The target is a response regulatory domain-containing protein from Hyphomicrobiales.

Target sequence: MNIQSILVVDDDENDQFICEYTIRKYDPSIRILKAFDGSEALDILHRETPDAIILDINMPVMNGFEFLDRYAEEFEVHAPVVAMLTSSHLGKDRERAMQYSFVKSYFEKPLQADHLRIMAELLDE

Starting nanobody, numbered sequentially along the chain: QVQLQESGGGLVQAGGSLRLSCAASGSIPRKVLMGWYRQAPGKQREFVAISVGSKSEYAGSVKGRFTISRDNAKNTVYLQMNSLEPEDTAVYYCNVWNEDGDYWGQGTQVTVSA

The two are predicted to dock like this:
Amino acid sequence: MNIQSILVVDDDENDQFICEYTIRKYDPSIRILKAFDGSEALDILHRETPDAIILDINMPVMNGFEFLDRYAEEFEVHAPVVAMLTSSHLGKDRERAMQYSFVKSYFEKPLQADHLRIMAELLDE
Amino acid sequence: QVQLQESGGGLVQAGGSLRLSCAASGSIPRKVLMGWYRQAPGKQREFVAISVGSKSEYAGSVKGRFTISRDNAKNTVYLQMNSLEPEDTAVYYCNVWNEDGDYWGQGTQVTVSA
Repeated sequence: MNIQSILVVDDDENDQFICEYTIRKYDPSIRILKAFDGSEALDILHRETPDAIILDINMPVMNGFEFLDRYAEEFEVHAPVVAMLTSSHLGKDRERAMQYSFVKSYFEKPLQADHLRIMAELLDE
Repeated sequence: QVQLQESGGGLVQAGGSLRLSCAASGSIPRKVLMGWYRQAPGKQREFVAISVGSKSEYAGSVKGRFTISRDNAKNTVYLQMNSLEPEDTAVYYCNVWNEDGDYWGQGTQVTVSA
């Protein structure tokens, strides 16, 4: 099953550019939605549900864990694949992120084609 | 359009260093991602390093050994490769990308002998 849409949640314009680059090289037909903080991401998710969310932890306004709490509490239907994409090497961050039932993967930056392949495989499950 | 010319490849012994250069010319957009990929014989092309704005990112296999840098005045991206290993042997490709275009060089051979 092909990924048709991805919401990228990351406050850093350059990290967003890298994600767009990688997604377009992987499959140029994928529709990319962008949110630059957790609050913007929630607004988008109230309007539509993407096949996948790529989520950074360290963001101002509403960080990735605050977003995950709100997403879990406020939505009955979640994107089938939520993948963390972060610079964090802390085992506690990984353990905490993976406790959310909709979080399926934890990747280190930068986004790579193998990450997208893994997410597409998870979407098929 | 954008034309890319790689240079700096060659033969080096394990533990040695090389510096690759990629000069971009033509109608270069204001914001571009510049990067390096490599392809060893019989393998798929793989990501090595990218630079956009002040951000640089690396494949795990080259972190700490390779450094990407840019000279925006010359529209040139560099790859400093230190502590080279035989597994680094590949054709290295320069890539320049934005929303309007995806440009590749013809590649430069790097060979690391034991």

All structures and effects on binding described here come from computed predictions, not measurements.

## Round 1: positions 33 and 57

The nanobody receives valine in place of Leu33, a CDR1 residue lying against the target's Phe17, Ile18 and Tyr21, and aspartate in place of Glu57, a CDR2 residue near the target's Asp15 and Pro110.

Predicted binding is reduced relative to the starting design, which stays. Val33 reaches only Phe17, and the nanobody's framework Tyr37 loses hold of Tyr21. The shorter valine probably underfills this hydrophobic patch, while Asp57 still sets a negative charge beside Asp15.

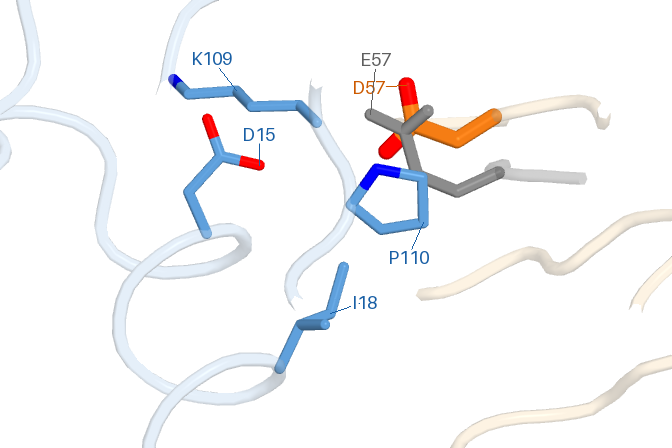
Aspartate in place of Glu57 near Asp15, Ile18, Lys109 and Pro110, with the old side chain gray, the new one orange and target residues blue. Only one of the repeated predictions is pictured each time, with dashes for its possible hydrogen bonds; some don't hold up in repeat predictions, and the text doesn't count them.

## Round 2: positions 33, 54 and 99

Phenylalanine goes in place of Leu33, threonine in place of Ser54, which grazes the target's Asn14, and leucine in place of Glu99, a CDR3 residue near the target's like-charged Glu20.

The combination is predicted to be strongly unfavorable and is dropped. No reliable binding arrangement emerges, so contacts cannot explain the result, though a ring may be too bulky at position 33.

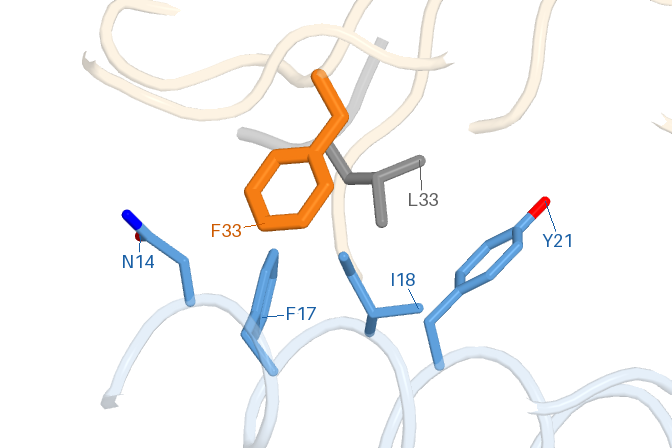
Phenylalanine in place of Leu33, with the target's Asn14, Phe17, Ile18 and Tyr21.

## Round 3: positions 32, 55 and 102

This round puts phenylalanine in place of Val32, methionine in place of Lys55 and asparagine in place of Asp102. On the target, Val32 brushes Phe17, Lys55 forms salt bridges with Asp12 and Asp15, and Asp102 forms one with Lys25.

The computed binding outlook is strongly negative, and the starting design stays. The complex is too uncertain to inspect, but removing complementary charges from both CDR2 and CDR3 is a plausible cause.

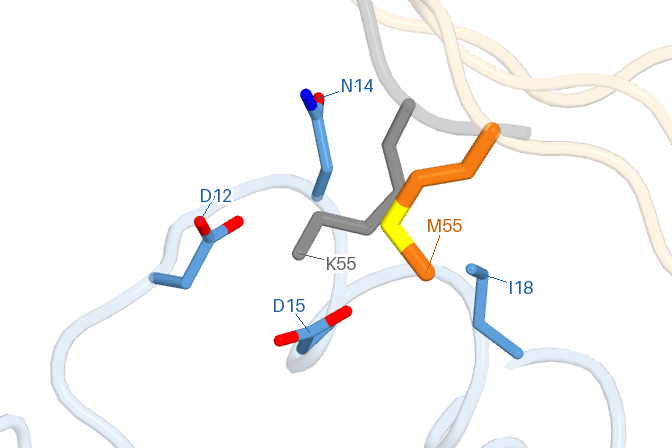
Methionine in place of Lys55, with the target's Asp12, Asn14, Asp15 and Ile18.

## Round 4: positions 33 and 102

Valine in place of Leu33, on the hydrophobic patch, now comes with alanine in place of Asp102, the partner of the target's Lys25.

Predicted binding falls sharply, and neither is kept. The nanobody cannot be placed with confidence. Losing a salt bridge may compound the thinner packing that valine showed in round 1.

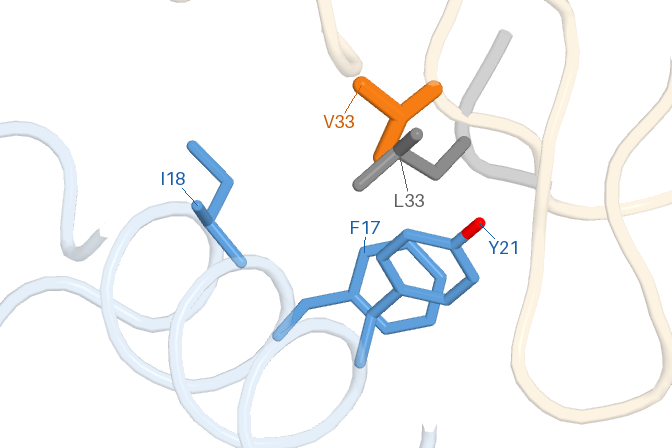
Valine in place of Leu33, with the target's Phe17, Ile18 and Tyr21.

## Round 5: positions 53, 95 and 102

The substitutions are proline in place of Gly53, histidine in place of Asn95 and glutamate in place of Asp102. Gly53 skims the target's Asn14, Asn95 hydrogen-bonds to its Tyr21, and Asp102 pairs with its Lys25.

The set is predicted to be unfavorable and is discarded. The bonds to Tyr21 and Lys25 survive, and Pro53's backbone and Ser54 gain hydrogen bonds to Asn14. However, Leu33 leaves Phe17 and Ile18, and Lys55 leaves Ile18. The polar gains apparently fail to repay that lost packing.

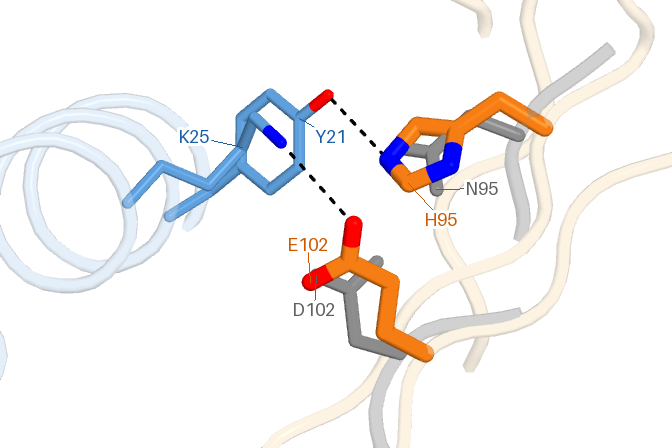
Histidine in place of Asn95 and glutamate in place of Asp102, with the target's Tyr21 and Lys25.

## Round 6: positions 57, 97 and 99

Methionine goes in place of Glu57, arginine in place of Trp97 and methionine in place of Glu99. Both glutamates sit near target acids, while Trp97, in CDR3, spreads across the target's Phe17, Glu20, Tyr21 and Arg24.

The modelled outlook is much poorer, so the starting design remains. Both methionines find new packing, but Arg97 touches only Tyr21, and Tyr37 loses that same residue. Giving up the broad tryptophan ring likely outweighs the relief from charge repulsion.

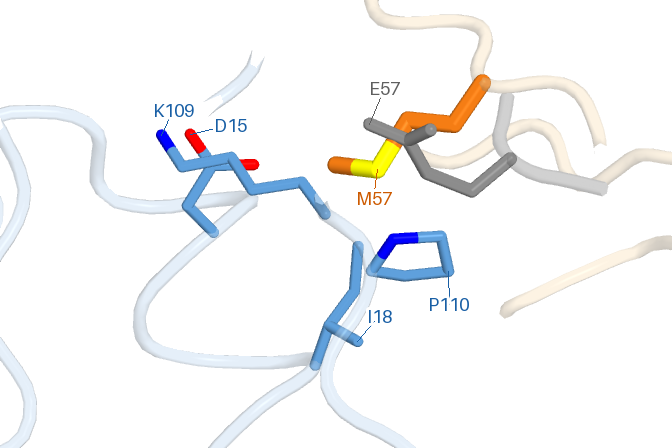
Methionine in place of Glu57, with the target's Asp15, Ile18, Lys109 and Pro110.

## Round 7: position 57

The only substitution is tyrosine in place of Glu57, which touches the target's Pro110 and faces its negatively charged Asp15.

Predicted binding improves, making this the best design so far. Tyr57 hydrogen-bonds to Asp15 and rests against Ile18, Lys109 and Pro110, although Lys55 gives up Ile18. Tyrosine seems to suit this mixed surface: it removes a repulsion, offers the acid a hydroxyl and covers nonpolar atoms with its ring.

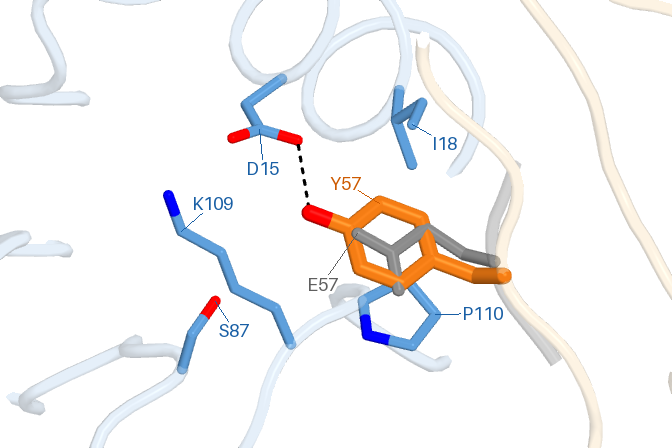
Tyrosine in place of Glu57, with the target's Asp15, Ile18, Ser87, Lys109 and Pro110.

## Round 8: positions 52, 95 and 99

The Tyr57 design receives leucine in place of Val52, arginine in place of Asn95 and asparagine in place of Glu99. On the target, Val52 contacts Asn14, Phe17 and Ile18, Asn95 bonds to Tyr21, and Glu99 lies against Glu20.

Together they are predicted to be very unfavorable, and none is kept. Leu52 and Arg95 retain the old partners, while Asn99 makes only glancing contact. Elsewhere, the nanobody's Lys31 loses its hydrogen bond to Asn14, and Leu33 and Tyr37 lose contacts with Tyr21. The larger side chains may be displacing their neighbors.

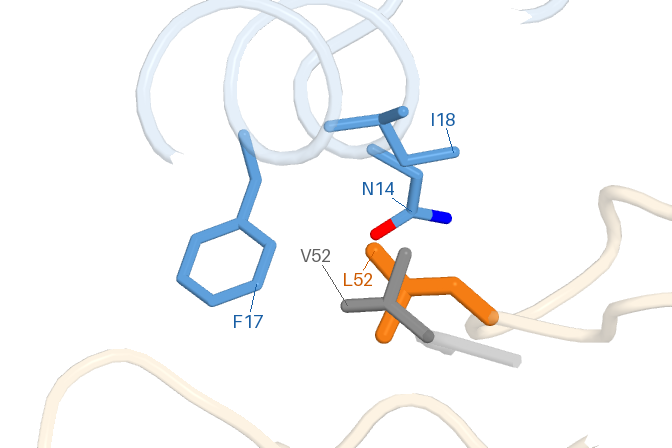
Leucine in place of Val52, with the target's Asn14, Phe17 and Ile18.

## Round 9: positions 56 and 99

Isoleucine goes in place of Ser56, which has no lasting target contact, and arginine in place of Glu99, beside the target's Glu20.

The computed outlook is positive, and both join Tyr57 in the best design so far. Arg99 forms a salt bridge with Glu20 and leans on Phe17, despite the target's positive Arg24 and Lys34 nearby. Turning repulsion into attraction is the likely benefit, though an indirect contribution from Ile56, still out of contact, cannot be excluded.

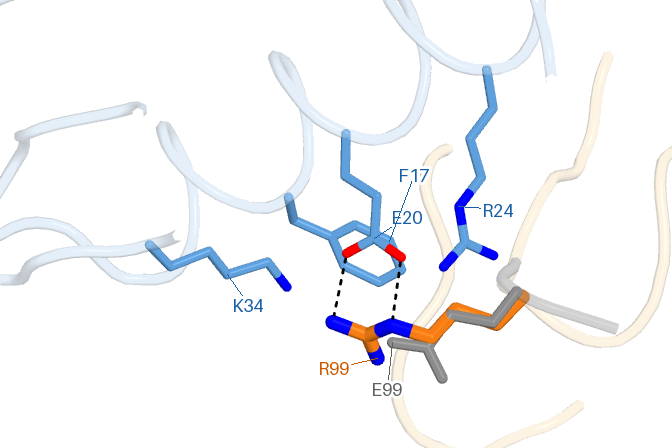
Arginine in place of Glu99, with the target's Phe17, Glu20, Arg24 and Lys34.

## Round 10: position 102

Glutamate in place of Asp102, which pairs with the target's Lys25, is now tried alone.

Predicted binding is essentially unchanged, so aspartate stays. Glu102 keeps the salt bridge, lies closer along Lys25 and adds a hydrogen bond to Tyr21. Either acid appears to serve, and extra contacts need not bring a gain.

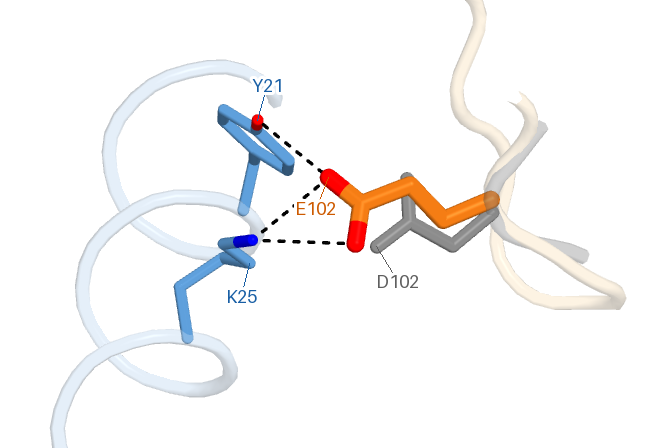
Glutamate in place of Asp102, with the target's Tyr21 and Lys25.

## Round 11: positions 31, 50 and 52

Methionine goes in place of Lys31, and leucine in place of both Ile50 and Val52. Lys31, in CDR1, engages the target's Glu13, Asn14 and Phe17. Ile50 touches Ile18 and Pro110, and Val52 touches Asn14, Phe17 and Ile18.

The trio is predicted to be unfavorable and is set aside. The leucines preserve their predecessors' contacts, but Met31 holds nothing steadily, Leu33 loses Ile18 and Tyr37 loses its bond to Tyr21. The missing lysine amine is one likely cost, since methionine cannot replace its polar interactions.

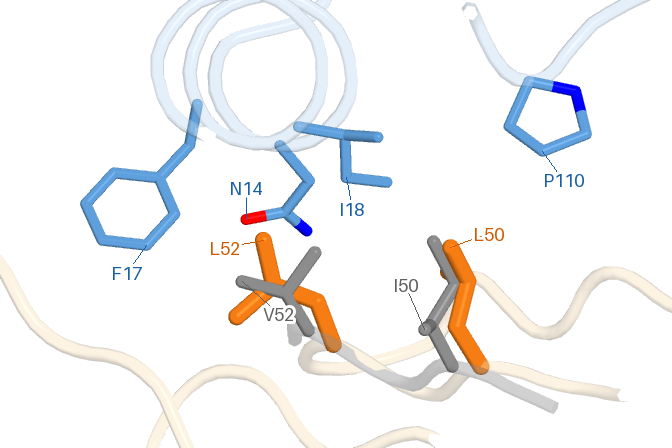
Leucine in place of Val52 and of Ile50, with the target's Asn14, Phe17, Ile18 and Pro110.

## Round 12: positions 29, 100 and 102

This round puts serine in place of Pro29 and glutamate in place of both Asp100 and Asp102. Only Asp102 has a steady target partner, Lys25.

The modelled outlook is neutral, and the best design so far stands. Ser29 and Glu100 stay clear of the target. Glu102 keeps the salt bridge and bonds to Tyr21 as Tyr37 loses its own bond there, which may be an even trade.

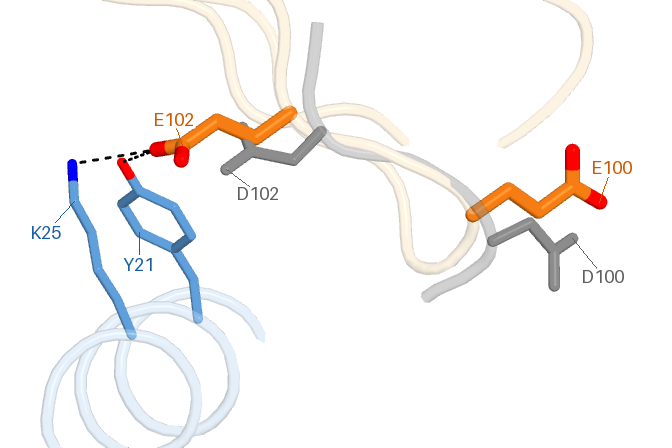
Glutamate in place of Asp102 and of Asp100, with the target's Tyr21 and Lys25.

## Round 13: position 52

Alanine goes in place of Val52, which sits against the target's Asn14, Phe17 and Ile18.

Predicted binding stays about level, and valine is retained. Ala52 touches only Ile18, and Lys31 loses its hydrogen bond to Asn14. These losses do not explain the neutral result, which suggests that the valine's extra bulk contributes little.

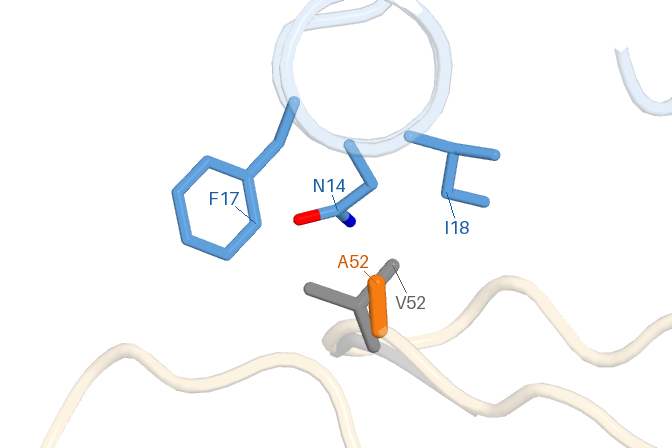
Alanine in place of Val52, with the target's Asn14, Phe17 and Ile18.

## Round 14: positions 32 and 95

The substitutions are threonine in place of Val32, at the fringe of the target's Phe17, and isoleucine in place of Asn95, which hydrogen-bonds to its Tyr21.

The pair has no appreciable predicted effect and is not adopted. Thr32 remains peripheral, while Ile95 presses against Tyr21. Nonpolar contact with the ring may compensate for the lost hydrogen bond.

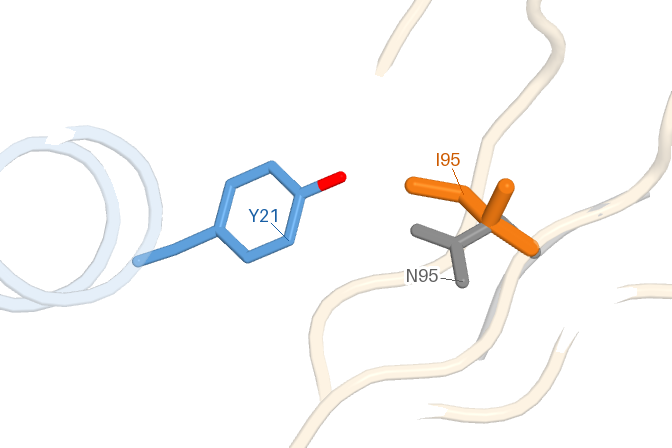
Isoleucine in place of Asn95, with the target's Tyr21.

## Round 15: positions 30, 101 and 102

Glycine goes in place of Arg30, alanine in place of Gly101 and glutamate in place of Asp102. Arg30 and Gly101 have no persistent target contacts, and Asp102 pairs with the target's Lys25.

The computed outlook is positive, and all three enter the best design so far. Glu102 keeps the salt bridge and engages Tyr21, Tyr37 loses its bond there, and Lys31 settles against Asn14. Contacts do not readily explain the gain, since Glu102 alone was neutral. Gly30 and Ala101 remain off the target and may act through loop shape.

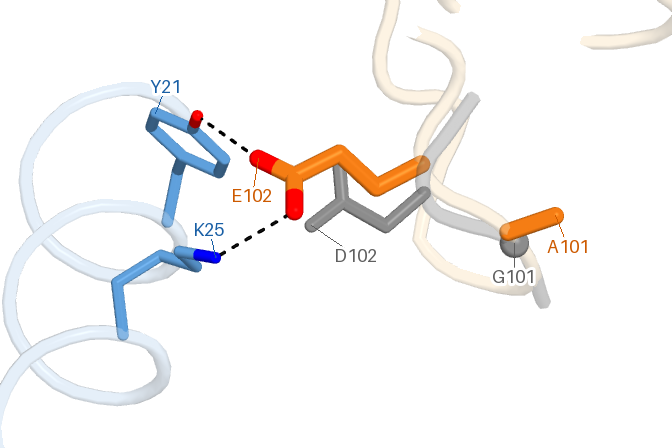
Glutamate in place of Asp102 and alanine in place of Gly101, with the target's Tyr21 and Lys25.

## Round 16: positions 31 and 97

Valine goes in place of both Lys31, which contacts the target's Asn14 and Phe17, and Trp97, which covers its Phe17, Glu20 and Tyr21.

Predicted binding drops steeply, and both are rejected. Val31 makes no stable contact, Val97 misses Glu20, and Leu33, Val52 and Lys55 each lose some packing. Valine is probably too short for these positions, and the interface loosens around it.

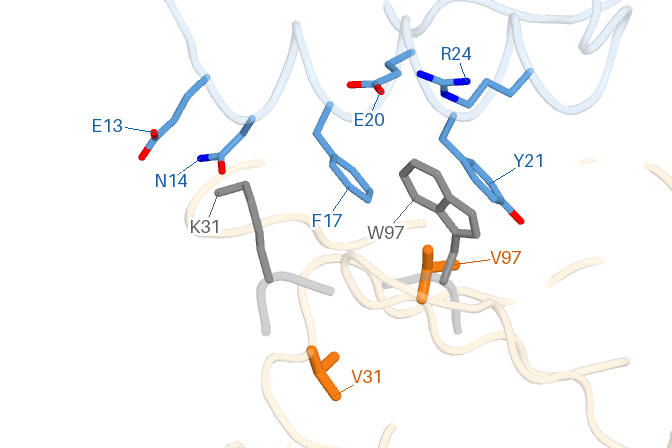
Valine in place of Trp97 and of Lys31, with the target's Glu13, Asn14, Phe17, Glu20, Tyr21 and Arg24.

## Round 17: position 97

Isoleucine in place of Trp97 changes only the residue spanning the target's Phe17, Glu20 and Tyr21.

The substitution is predicted to be unfavorable, so tryptophan stays. Ile97 reaches only Tyr21, while Leu33 loses Tyr21 and Arg99 loses Phe17. Hydrophobicity alone seems insufficient here: the wide ring likely both covers the target helix and supports neighboring side chains.

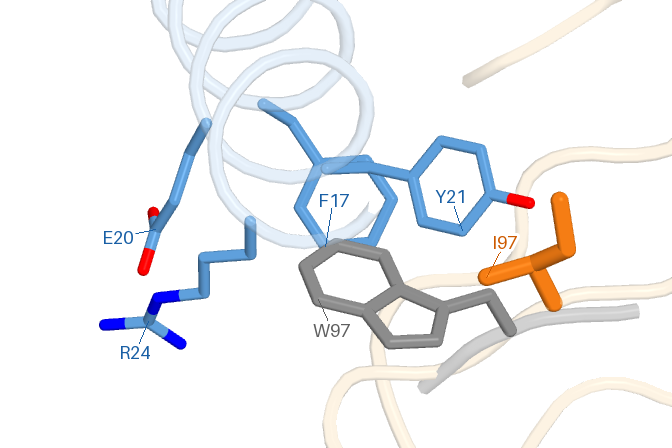
Isoleucine in place of Trp97, with the target's Phe17, Glu20, Tyr21 and Arg24.

## Round 18: positions 31 and 57

Proline goes in place of Lys31, the partner of the target's Asn14 and Phe17, and arginine in place of Tyr57, which bonds to its Asp15 and contacts Ile18, Lys109 and Pro110.

The modelled outlook is strongly negative, and neither is kept. Pro31 only brushes Phe17. Arg57 gains a salt bridge with Asp15 but loses Ile18 and brings positive charge near Lys109. That repulsion and the loss of Lys31's contacts may both contribute.

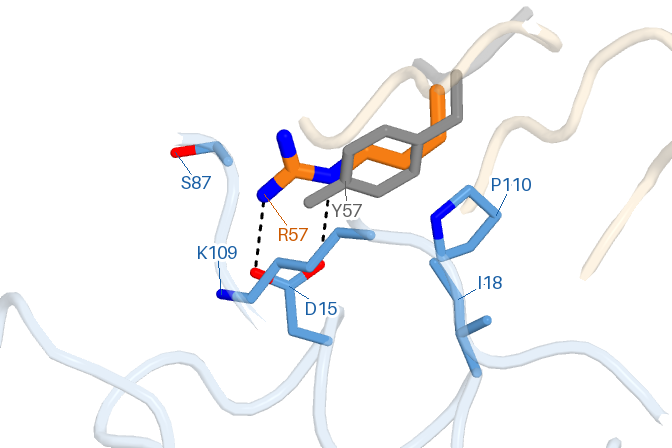
Arginine in place of Tyr57, with the target's Asp15, Ile18, Ser87, Lys109 and Pro110.

## Round 19: positions 57, 99 and 102

This round puts glutamine in place of Tyr57, tyrosine in place of Arg99 and leucine in place of Glu102. Tyr57 spans the target's Asp15, Ile18, Lys109 and Pro110, while Arg99 and Glu102 form salt bridges with its Glu20 and Lys25.

Predicted binding is greatly reduced, and the set is dropped. Gln57 still bonds to Asp15 but loses Ile18 and Lys109. Tyr99 hydrogen-bonds to Glu20, and Leu102 merely touches Lys25. Lys31 and Tyr37 regain bonds to Glu13 and Tyr21, respectively, apparently too little to offset the lost salt bridges and ring packing.

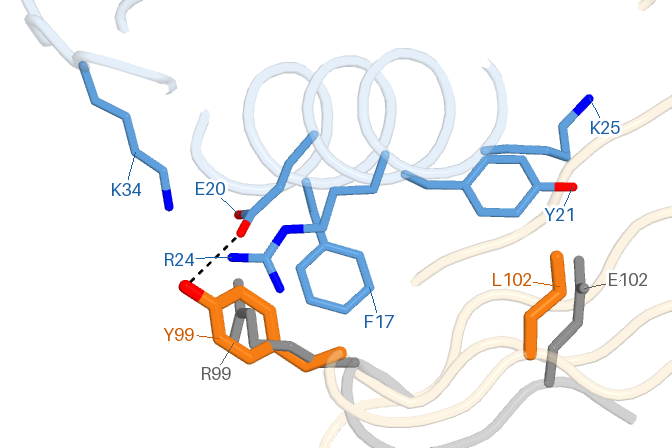
Tyrosine in place of Arg99 and leucine in place of Glu102, with the target's Phe17, Glu20, Tyr21, Arg24, Lys25 and Lys34.

## The resulting design

The best design overall comes from round 15 and carries Gly30, Ile56, Tyr57, Arg99, Ala101 and Glu102. Its interface is modelled with confidence, and its predicted binding is far better than the starting nanobody's.

Final sequence: QVQLQESGGGLVQAGGSLRLSCAASGSIPGKVLMGWYRQAPGKQREFVAISVGSKIYYAGSVKGRFTISRDNAKNTVYLQMNSLEPEDTAVYYCNVWNRDAEYWGQGTQVTVSA

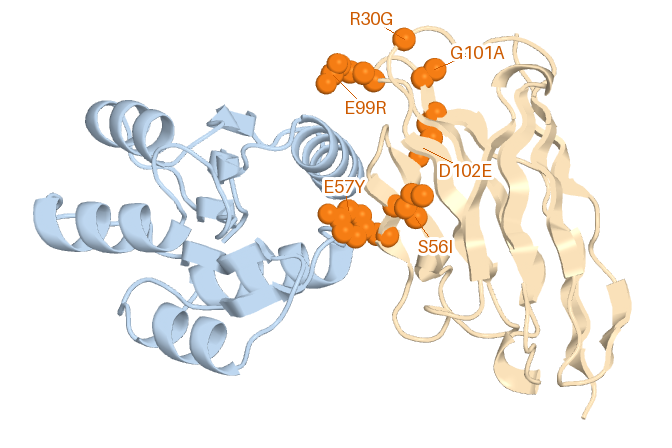
The final complex, with the target pale blue, the nanobody pale orange and side chains that differ from the start as orange spheres.

## What this target wants

The predictions favor broad coverage of the target's helical patch of Phe17, Ile18 and Tyr21, chiefly by the nanobody's Leu33 and Trp97. At position 57 they favor tyrosine, which bonds to Asp15 while reaching Ile18, Lys109 and Pro110. Single substitutions support Trp97 and Tyr57, whereas most other preferences are inferred from combined changes.

Around this patch, the predictions favor complementary polar side chains: Lys31 by the target's Asn14, Lys55 by Asp12 and Asp15, Arg99 by Glu20, and an acid at 102 by Lys25. Position 52 tolerates alanine, and position 95 appears to accept isoleucine.

They disfavor shrinking Leu33 or Trp97, placing acids opposite Asp15 or Glu20, and removing the paired charges. A new hydrogen bond or salt bridge appears to be worth little when it comes at the cost of the central packing.